A lysine in a surface loop of the target lay between the helices and connecting loop of a 77-residue minibinder, touched by each of them. The target was a pyridoxamine 5'-phosphate oxidase N-terminal domain-containing protein from Labilibaculum. All the structures and binding effects I describe were computed, and none was measured.

Here is the target: MKDLIKLLSQHRDLALATVNDQGSPKVRIFQILQLTEQDLYFATAKNKEVYLQLKENPKVEMVSWHDKISIRVAGTAFFDVSDKIQVEIFGEGQSLEEIYQSVDNPNLVFFRVKMEWAELYDLNSNPPHREFFDGADAKSDL

And here is the starting binder: NPEVERLERQLDKAQRRFTLIFQLLKDPVGPSLKSEQDAKTEAKAERLAPIVLRQVFAVERKLRRARRRDRRASGQQ

Computed backbone of the complex, before any changes:
């Protein structure tokens, strides 16, 4: 888990997949704005299709590919980010302040993805290194 | 090399700034949520994107030059 978090903090852009109300997959890049061992934090706007998609179906999967390292994350989105975390994210992201001017902008919305599982696949080692990370709800070792 | 390390951090920051602007521009707007206020927000993001992208390129150039200087200093000693 520490290696996964370190790699995600170093390369924060993932393709994030959602499902629309007709069952069609939709995908776009999301940047991780803050992270813990349990949660990845993001921002979007209420006028975006992804907001409606996540409100209807909060299940997501994400993938990144960088320097021959593949990270996949599956989880569930929640629109319950605390005011403290919103202020922290807003203050660190110059782009958010320049675009929205205030953390209280009615169109700005934050969400977290609770990680249910993750996969690290690193082709820089010989043999390639692969790790699986299970969420907090289940034992991962057998 | 401190100069190389500082420029690497600067590049990372500039790239993250650009990527977030791009994310906010490229995701489609829902048809029932469009407003004039949203249009002003998007116009601001559209103006910022090329400015920040030029910053990314400028830092990349400085970093390439700094890395060449570092290699020459190491290879000549």
């Amino acid at each position: 888990m520490k290696d996964l978090i370190k790699l995600l903090s170093q390369h924060r852009d993932l393709a994030l997949a959602t499902v629309n109300d007709q069952g069609s997959p939709k995908v776009r890049i999301f940047q991780i704005l803050q992270l813990t061992e349990q949660d990845l934090y993001f921002a979007t706007a209420k006028n975006k299709e992804v907001y409606l998609q996540l409100k209807e179906n909060p299940k997501v999967e994400m993938v990144s590919w960088h320097d021959k390292i593949s990270i996949r994350v599956a989880g569930t989105a929640f629109f319950d980010v605390s005011d403290k975390i919103q202020v922290e994210i807003f203050g660190e992201g110059q782009s958010l302040e320049e675009i929205y001017q205030s953390v209280d902008n009615p169109n700005l919305v934050f969400f977290r993805v609770k990680m249910e599982w993750a996969e690290l696949y690193d082709l820089n080692s010989n043999p390639p290194h692969r790790e699986f990370f299970d969420g907090a709800d289940a034992k991962s070792d057998l | 090399n401190p100069e190389v390390e500082r420029l690497e951090r600067q590049l990372d920051k500039a790239q993250r700034r650009f990527t977030l602007i791009f994310q906010l521009l490229k995701d489609p707007v829902g048809p029932s949520l469009k407003s004039e206020q949203d249009a002003k927000t998007e116009a601001k993001a559209e103006r910022l994107a090329p400015i920040v992208l030029r910053q990314v390129f400028a830092v990349e150039r400085k970093l390439r030059r700094a890395r060449r200087r570092d290699r020459r200093a190491s290879g000549q000693q």

That lysine was the target's Lys48. Each mutant was made from the working design, meaning the best so far, and compared with it.

## Gln23Asn

Gln23, on the binder's first helix, rested against the target's Phe30 and hydrogen-bonded to its backbone at Gln31 and Ala43. For the Gln23Asn mutant, binding probably persisted unchanged. The shorter amide gave up those contacts and touched the target's Ile29, while new contacts elsewhere, with the target's Glu98 and Ile99, may have compensated. Gln23 stayed.

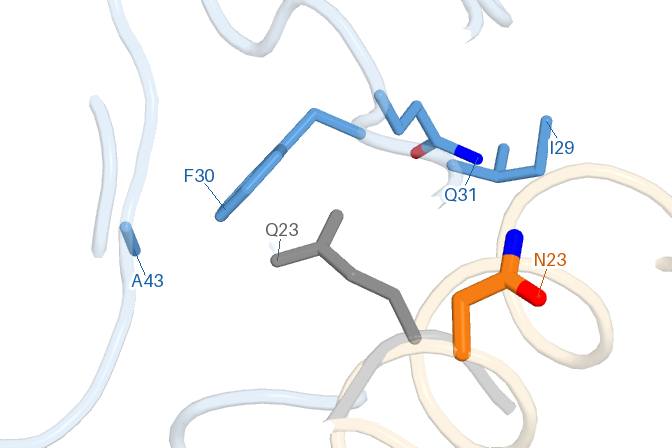
Gln23Asn is shown with the old side chain gray, the new one orange, and the target's Ile29, Phe30, Gln31 and Ala43 blue. In every panel, a dashed line is a polar contact in that particular model; the description keeps to bonds found in a majority of the models.

## Thr41Trp

On the binder's second helix, Thr41 leaned on the target's Tyr100. With Thr41Trp in the binder, predicted affinity held. Tryptophan spread across the target's Ile99, Tyr100, Asn105 and Asn107, but touching more surface here apparently added little, and it was not kept.

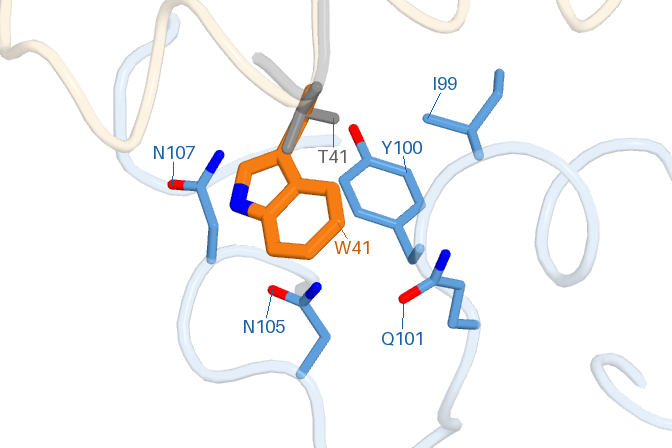
Thr41Trp appears beside the target's Ile99, Tyr100, Asn105 and Asn107.

## Val29Ile/Gly30Val

In the binder's loop, Val29 touched the target's Asn47, and Gly30 bonded to it backbone to backbone. Val29Ile/Gly30Val likely made a tighter binder than the working design. The backbone bond survived, Ile29 also reached the target's Lys48, and Val30 settled against its Glu49 and Leu52. Added packing, and perhaps a stiffer loop without glycine, could explain the gain despite a lost salt bridge from the binder's Glu42 to Lys48. Both mutations were carried forward.

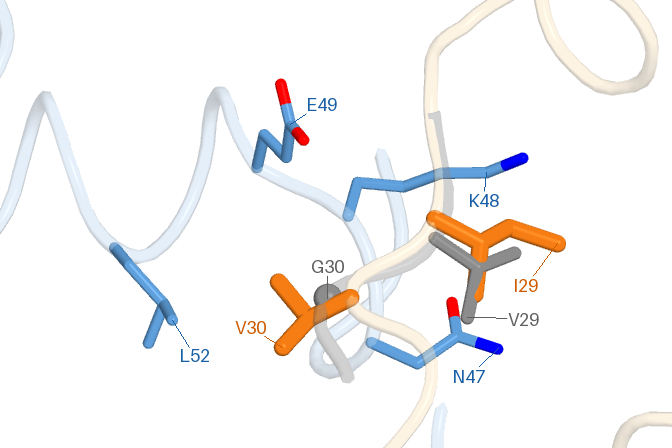
Val29Ile/Gly30Val is drawn with the target's Asn47, Lys48, Glu49 and Leu52.

## Asp27Asn/Lys44Leu

The binder's loop residue Asp27 lay against the target's Lys48 and bonded to it through its own backbone. Lys44, on the second helix, only grazed the target's Glu98, Ile99 and Gln101. For Asp27Asn/Lys44Leu, binding probably deteriorated sharply. No reliable bound arrangement emerged, so there were no new contacts to read. Losing a negative charge near the target's Arg28 and Lys48 is a plausible cause, though the leucine cannot be excluded. Both were dropped.

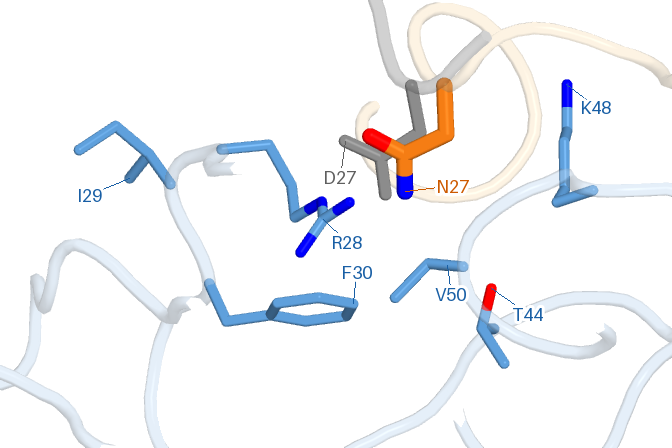
Asp27Asn is shown with target residues including Arg28, Lys48 and Val50.

## Gln37Glu

Gln37, on the binder's second helix, had no lasting contact with the target. When Gln37Glu went in, computed affinity stayed level. The glutamate hydrogen-bonded to the target's Asn105, which may merely have replaced a bond to water. The working design stood.

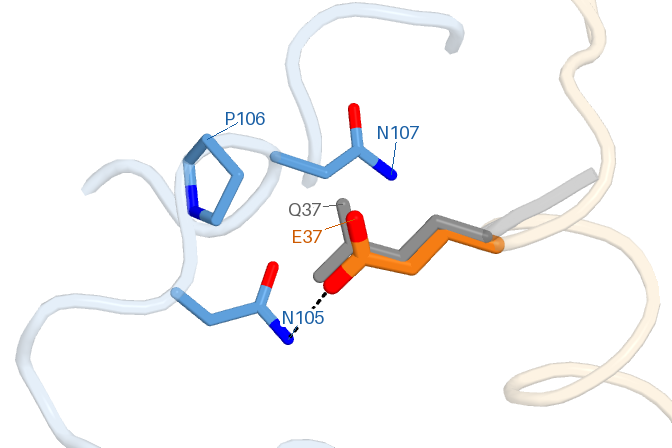
Gln37Glu appears near the target's Asn105, Pro106 and Asn107.

## Gln37Glu/Thr41Ile

The same mutation came paired with one at the binder's Thr41, which now touched the target's Ile99 and Tyr100. Gln37Glu/Thr41Ile likely made the binder neither tighter nor looser. Glu37 found no steady partner this time, and isoleucine repeated threonine's contacts, suggesting that the hydroxyl mattered little. Neither was retained.

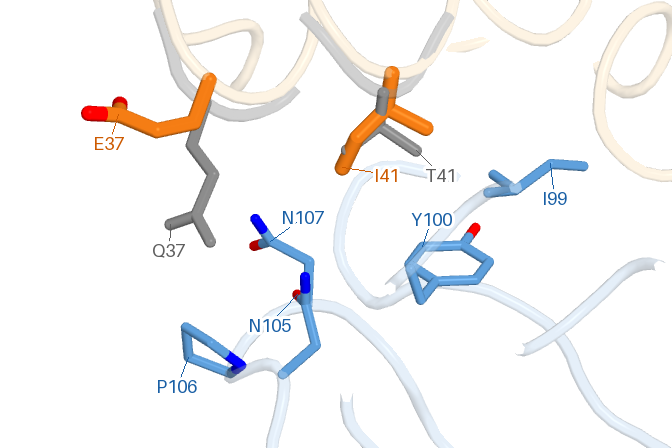
Gln37Glu/Thr41Ile is drawn with the target's Ile99, Tyr100, Asn105 and Asn107.

## Arg16Trp/Arg17Asn

On the binder's first helix, Arg16 pressed against the target's like-charged Arg12, and its backbone bonded to the target's Gln31. Its neighbour Arg17 made a salt bridge with the target's Glu98 and a backbone bond to its Ser95. For Arg16Trp/Arg17Asn, binding probably weakened. The backbone bonds remained and tryptophan covered Arg12 and Gln31, but the salt bridge was gone. That loss may have outweighed any relief from repulsion, and the arginines stayed.

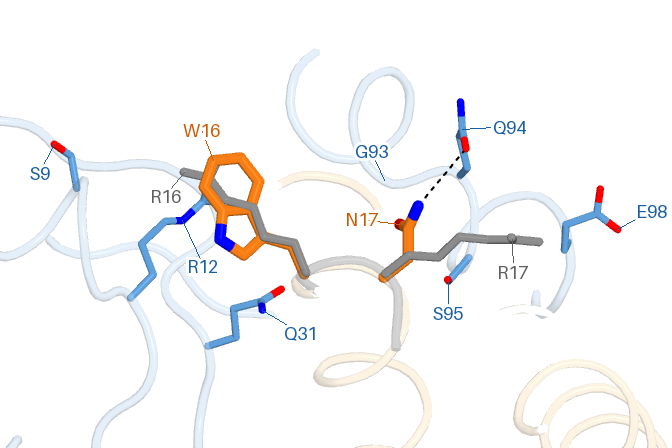
Arg16Trp/Arg17Asn is shown with the target's Arg12, Gln31, Ser95 and Glu98.

## Ile21Leu/Lys44Glu

Ile21, on the binder's first helix, touched the target's Ser95, while the binder's Lys44 still only skimmed the surface. With Ile21Leu/Lys44Glu in place, predicted affinity was about the same. Leucine kept the Ser95 contact and both new residues reached the target's Ile99, so the contacts alone did not explain the lack of gain. The pair was set aside.

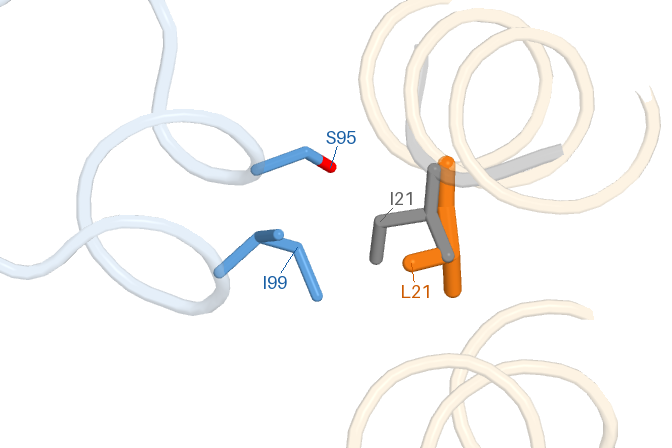
Ile21Leu appears beside the target's Ser95 and Ile99.

## Val30Arg/Gln37Phe

The binder's Val30 sat against the target's Glu49 and Leu52, while its own Gln37 remained unengaged. Val30Arg/Gln37Phe likely made a looser binder. Arginine stretched along the target's Asn47, Lys48, Glu49 and Leu52, and phenylalanine met its Asn107. A positive charge near the target's lysines, or a greasy ring on a polar patch, could have been costly. Neither went forward.

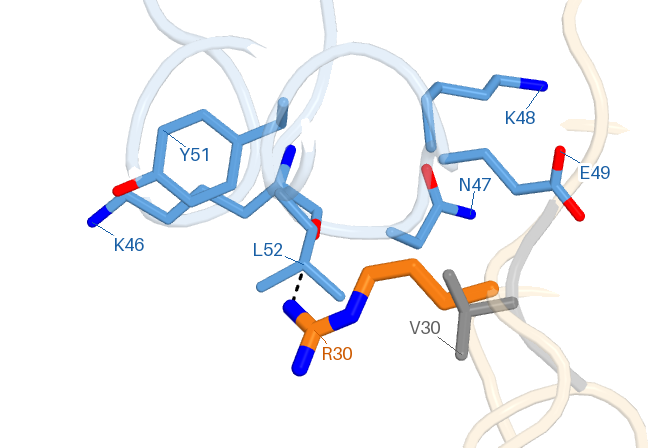
Val30Arg is drawn with the target's Lys46, Asn47, Lys48, Glu49 and Leu52.

## Lys13Gln/Pro28Trp

Lys13, on the binder's first helix, brushed the target's Gln94. Pro28, in the binder's loop, lay on the target's Glu49 and shared a backbone hydrogen bond with it. For Lys13Gln/Pro28Trp, binding probably deteriorated a great deal. Gln13 had no steady partner and tryptophan kept proline's contacts, which left the drop unexplained. Proline's ring may have held the loop in shape, although that mutation was not tested alone. Both were discarded.

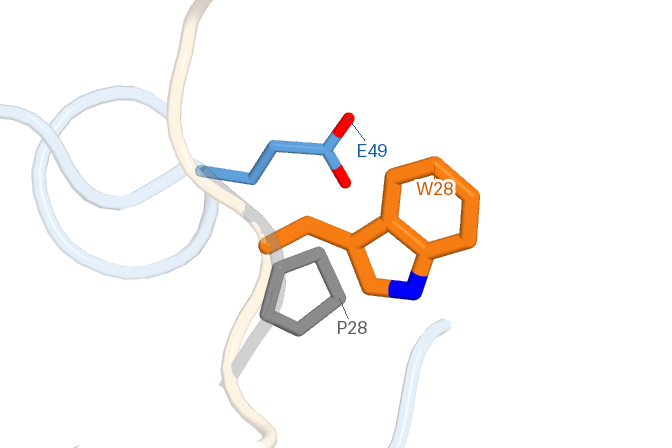
Pro28Trp is shown next to the target's Glu49.

## Leu33Tyr

Further along the binder's loop, Leu33 rested on the target's Asn47. When Leu33Tyr went in, modelled affinity fell. Tyrosine touched that same asparagine, so the contacts gave no clear reason; perhaps the larger, more polar ring fitted less comfortably. Leucine stayed.

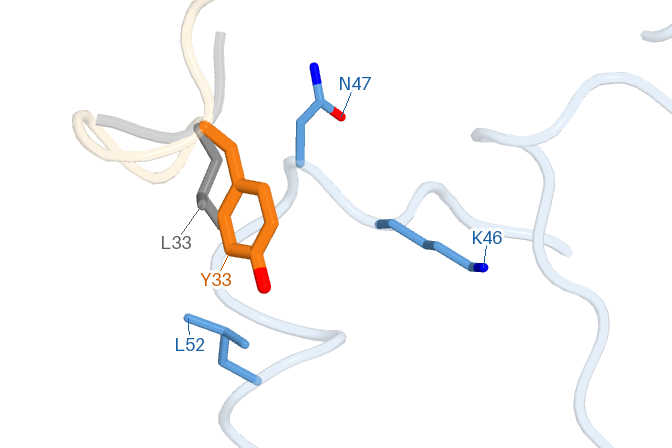
Leu33Tyr appears with the target's Lys46, Asn47 and Leu52.

## Asp27Glu

The binder's Asp27 still had the target's Lys48 as its steady partner. Asp27Glu likely made the binder tighter. Glutamate kept those contacts, formed a salt bridge with the target's Arg28, and both touched its Val50 and bonded to that residue's backbone. The extra methylene apparently gave the charge a better reach, enough to offset the closeness of the target's acidic Glu49. Glu27 joined the working design.

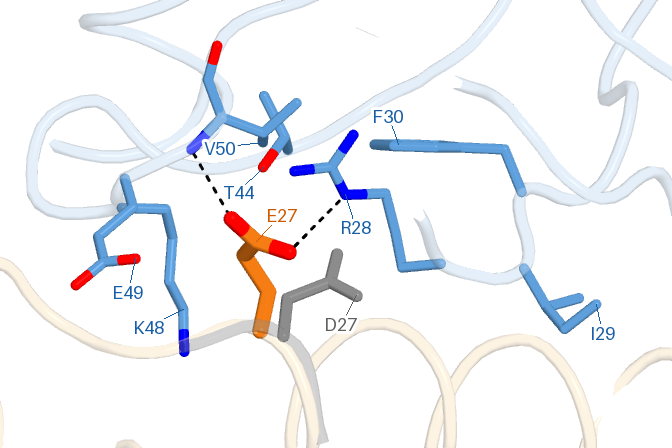
Asp27Glu is drawn among the target's Arg28, Lys48, Glu49 and Val50.

## Glu27Asp/Ile29Val

This pair shortened both that glutamate and the binder's Ile29, which lay on the target's Asn47 and Lys48. For Glu27Asp/Ile29Val, binding probably worsened. Valine preserved isoleucine's contacts, whereas aspartate lost the salt bridge to the target's Arg28 and the hold on its Val50. Together with the previous mutant, that pointed to position 27. The longer residues remained.

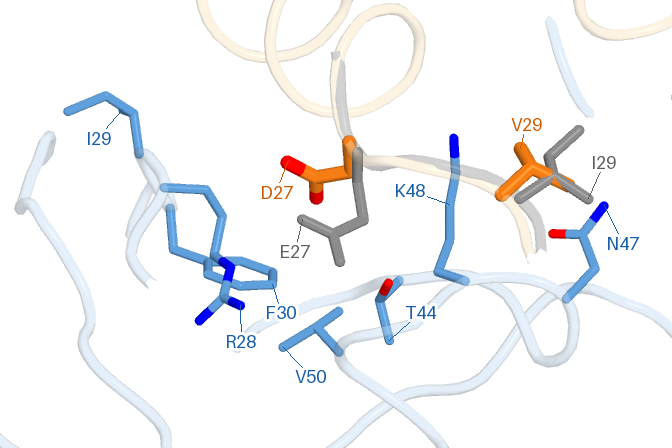
Glu27Asp/Ile29Val is shown with the target's Arg28, Asn47, Lys48 and Val50.

## Leu20Ile/Ile29Met

Leu20, on the binder's first helix, nestled against the target's Leu33 and Leu96, and the binder's Ile29 against the target's Asn47 and Lys48. With Leu20Ile/Ile29Met, predicted affinity held steady. Ile20 added the target's Gln31 and Ser95, while Met29 let go of Lys48. Either both hydrophobic swaps were tolerated or their effects cancelled, and neither was kept.

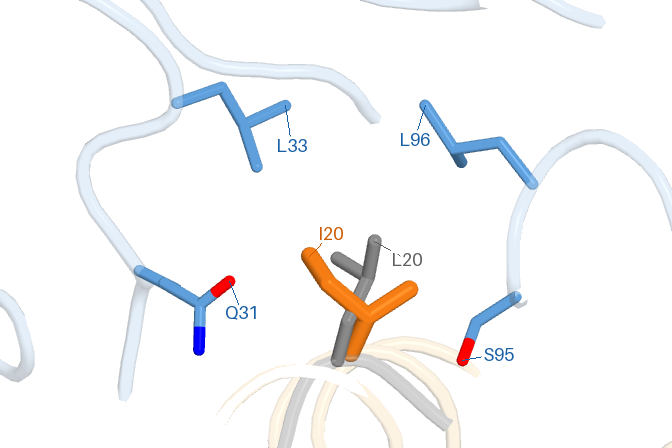
Leu20Ile appears with the target's Gln31, Leu33, Ser95 and Leu96.

## Leu24His/Val30His

Leu24, on the binder's first helix, touched the target's Tyr100, and its backbone bonded to the target's Lys48. The binder's Val30 covered the target's Glu49 and Leu52. Leu24His/Val30His likely left binding neither tighter nor looser. His24 added packing on the target's Lys48 and Ile99 and a hydrogen bond to Tyr100, while His30 lost Glu49. A gain may have balanced a loss, and the working design was unchanged.

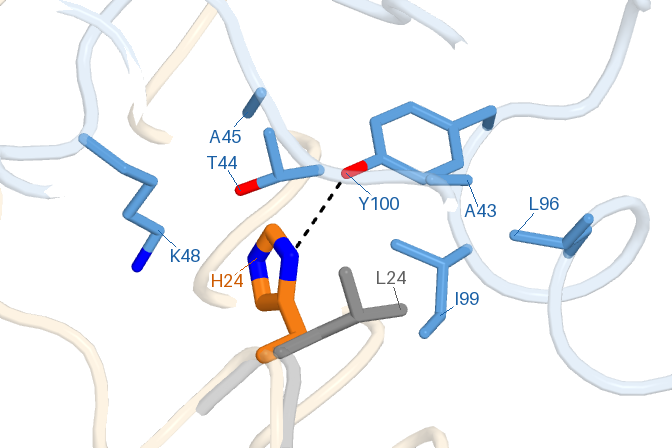
Leu24His is drawn with the target's Lys48, Ile99 and Tyr100.

## Leu24Tyr

Here the binder's Leu24, still against the target's Tyr100, changed alone. For Leu24Tyr, binding probably improved. Tyrosine kept the backbone bond and lay against the target's Lys48 and Ile99. A broad ring plausibly suited the lysine's hydrocarbon stem and the isoleucine, although neighbouring contacts also shifted. Tyr24 was carried forward.

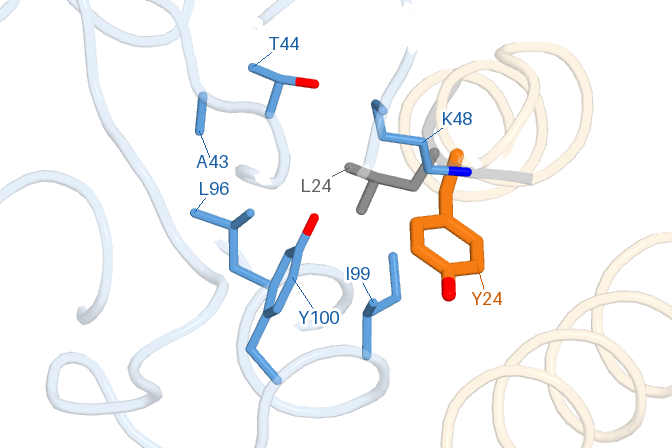
Leu24Tyr is shown among the target's Lys48, Leu96, Ile99 and Tyr100.

## Arg16Glu/Lys44His

The binder's Arg16 touched the target's Arg12 and Gln31, and the binder's Lys44 now bonded to the backbone of the target's Glu98. When Arg16Glu/Lys44His went in, computed affinity dropped. Glu16 formed no salt bridge with Arg12 and lost the backbone bond to Gln31, though it still touched that residue. His44 scarcely reached Glu98. Either lost hydrogen bond could have mattered, and both mutations were left behind.

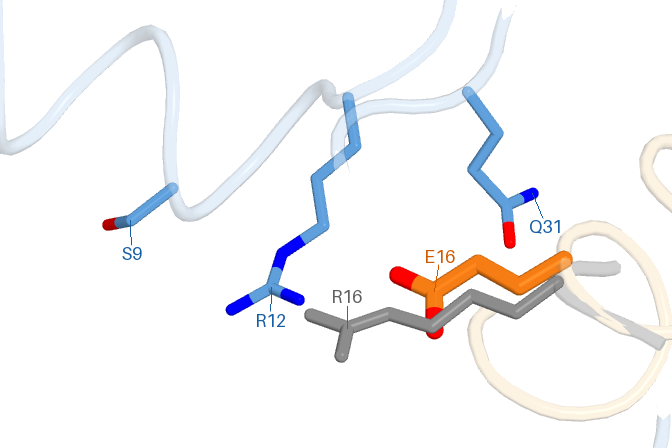
Arg16Glu appears near the target's Ser9, Arg12 and Gln31.

## Lys26Gln/Ala45Leu

Neither Lys26, ending the binder's first helix, nor Ala45, on its second, had a steady target contact. Lys26Gln/Ala45Leu likely produced a tighter binder. Glutamine lay against the target's Arg28 and bonded to the backbone of the target's Ile29, while leucine reached its Ile99. Removing a positive charge near Arg28 and adding hydrophobic packing may each have helped. Both were kept.

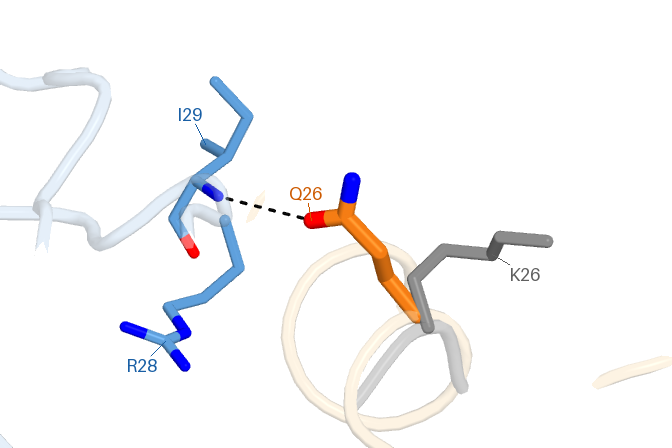
Lys26Gln is drawn beside the target's Arg28 and Ile29.

## What the predictions favored

That mutant was the best overall, with predicted binding far better than at the start. It carried Leu24Tyr/Lys26Gln/Asp27Glu/Val29Ile/Gly30Val/Ala45Leu.

Its sequence was: NPEVERLERQLDKAQRRFTLIFQYLQEPIVPSLKSEQDAKTEAKLERLAPIVLRQVFAVERKLRRARRRDRRASGQQ

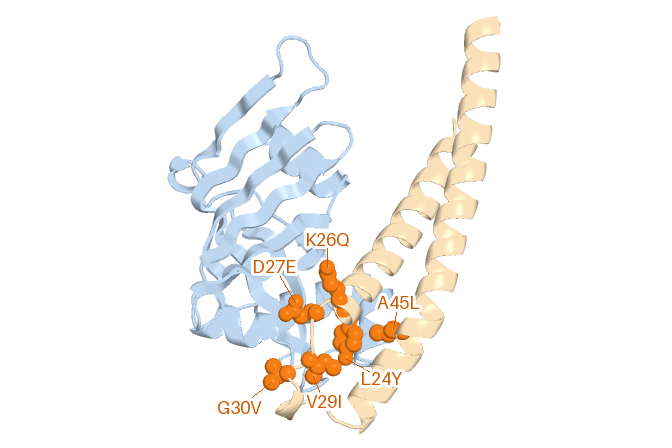
The final complex is shown with the target pale blue, the binder pale orange, and the side chains that differ from the start as orange spheres.

So what did this target want? In the binder's loop, the predictions favored an acid at 27 long enough to reach the target's Arg28 and Val50, followed by proline at 28 and aliphatic side chains at 29, 30 and 33, along the target's stretch from Asn47 to Leu52.

On the binder's helices, they favored tyrosine at 24 against the target's Lys48 and Ile99, and, as a pair, neutral glutamine at 26 and leucine at 45. The best design also kept a hydrophobic residue at 20, arginines at 16 and 17, and lysine at 44, with 17 and 44 holding the target's Glu98. Extra contacts from binder positions 21, 37 and 41 brought no predicted benefit.

The predictions argued against a shorter acid at 27 or tyrosine at 33. On the less certain evidence of paired mutations, they also argued against neutralizing 27, replacing Pro28 with tryptophan, putting arginine at 30, or giving up the arginines at 16 and 17.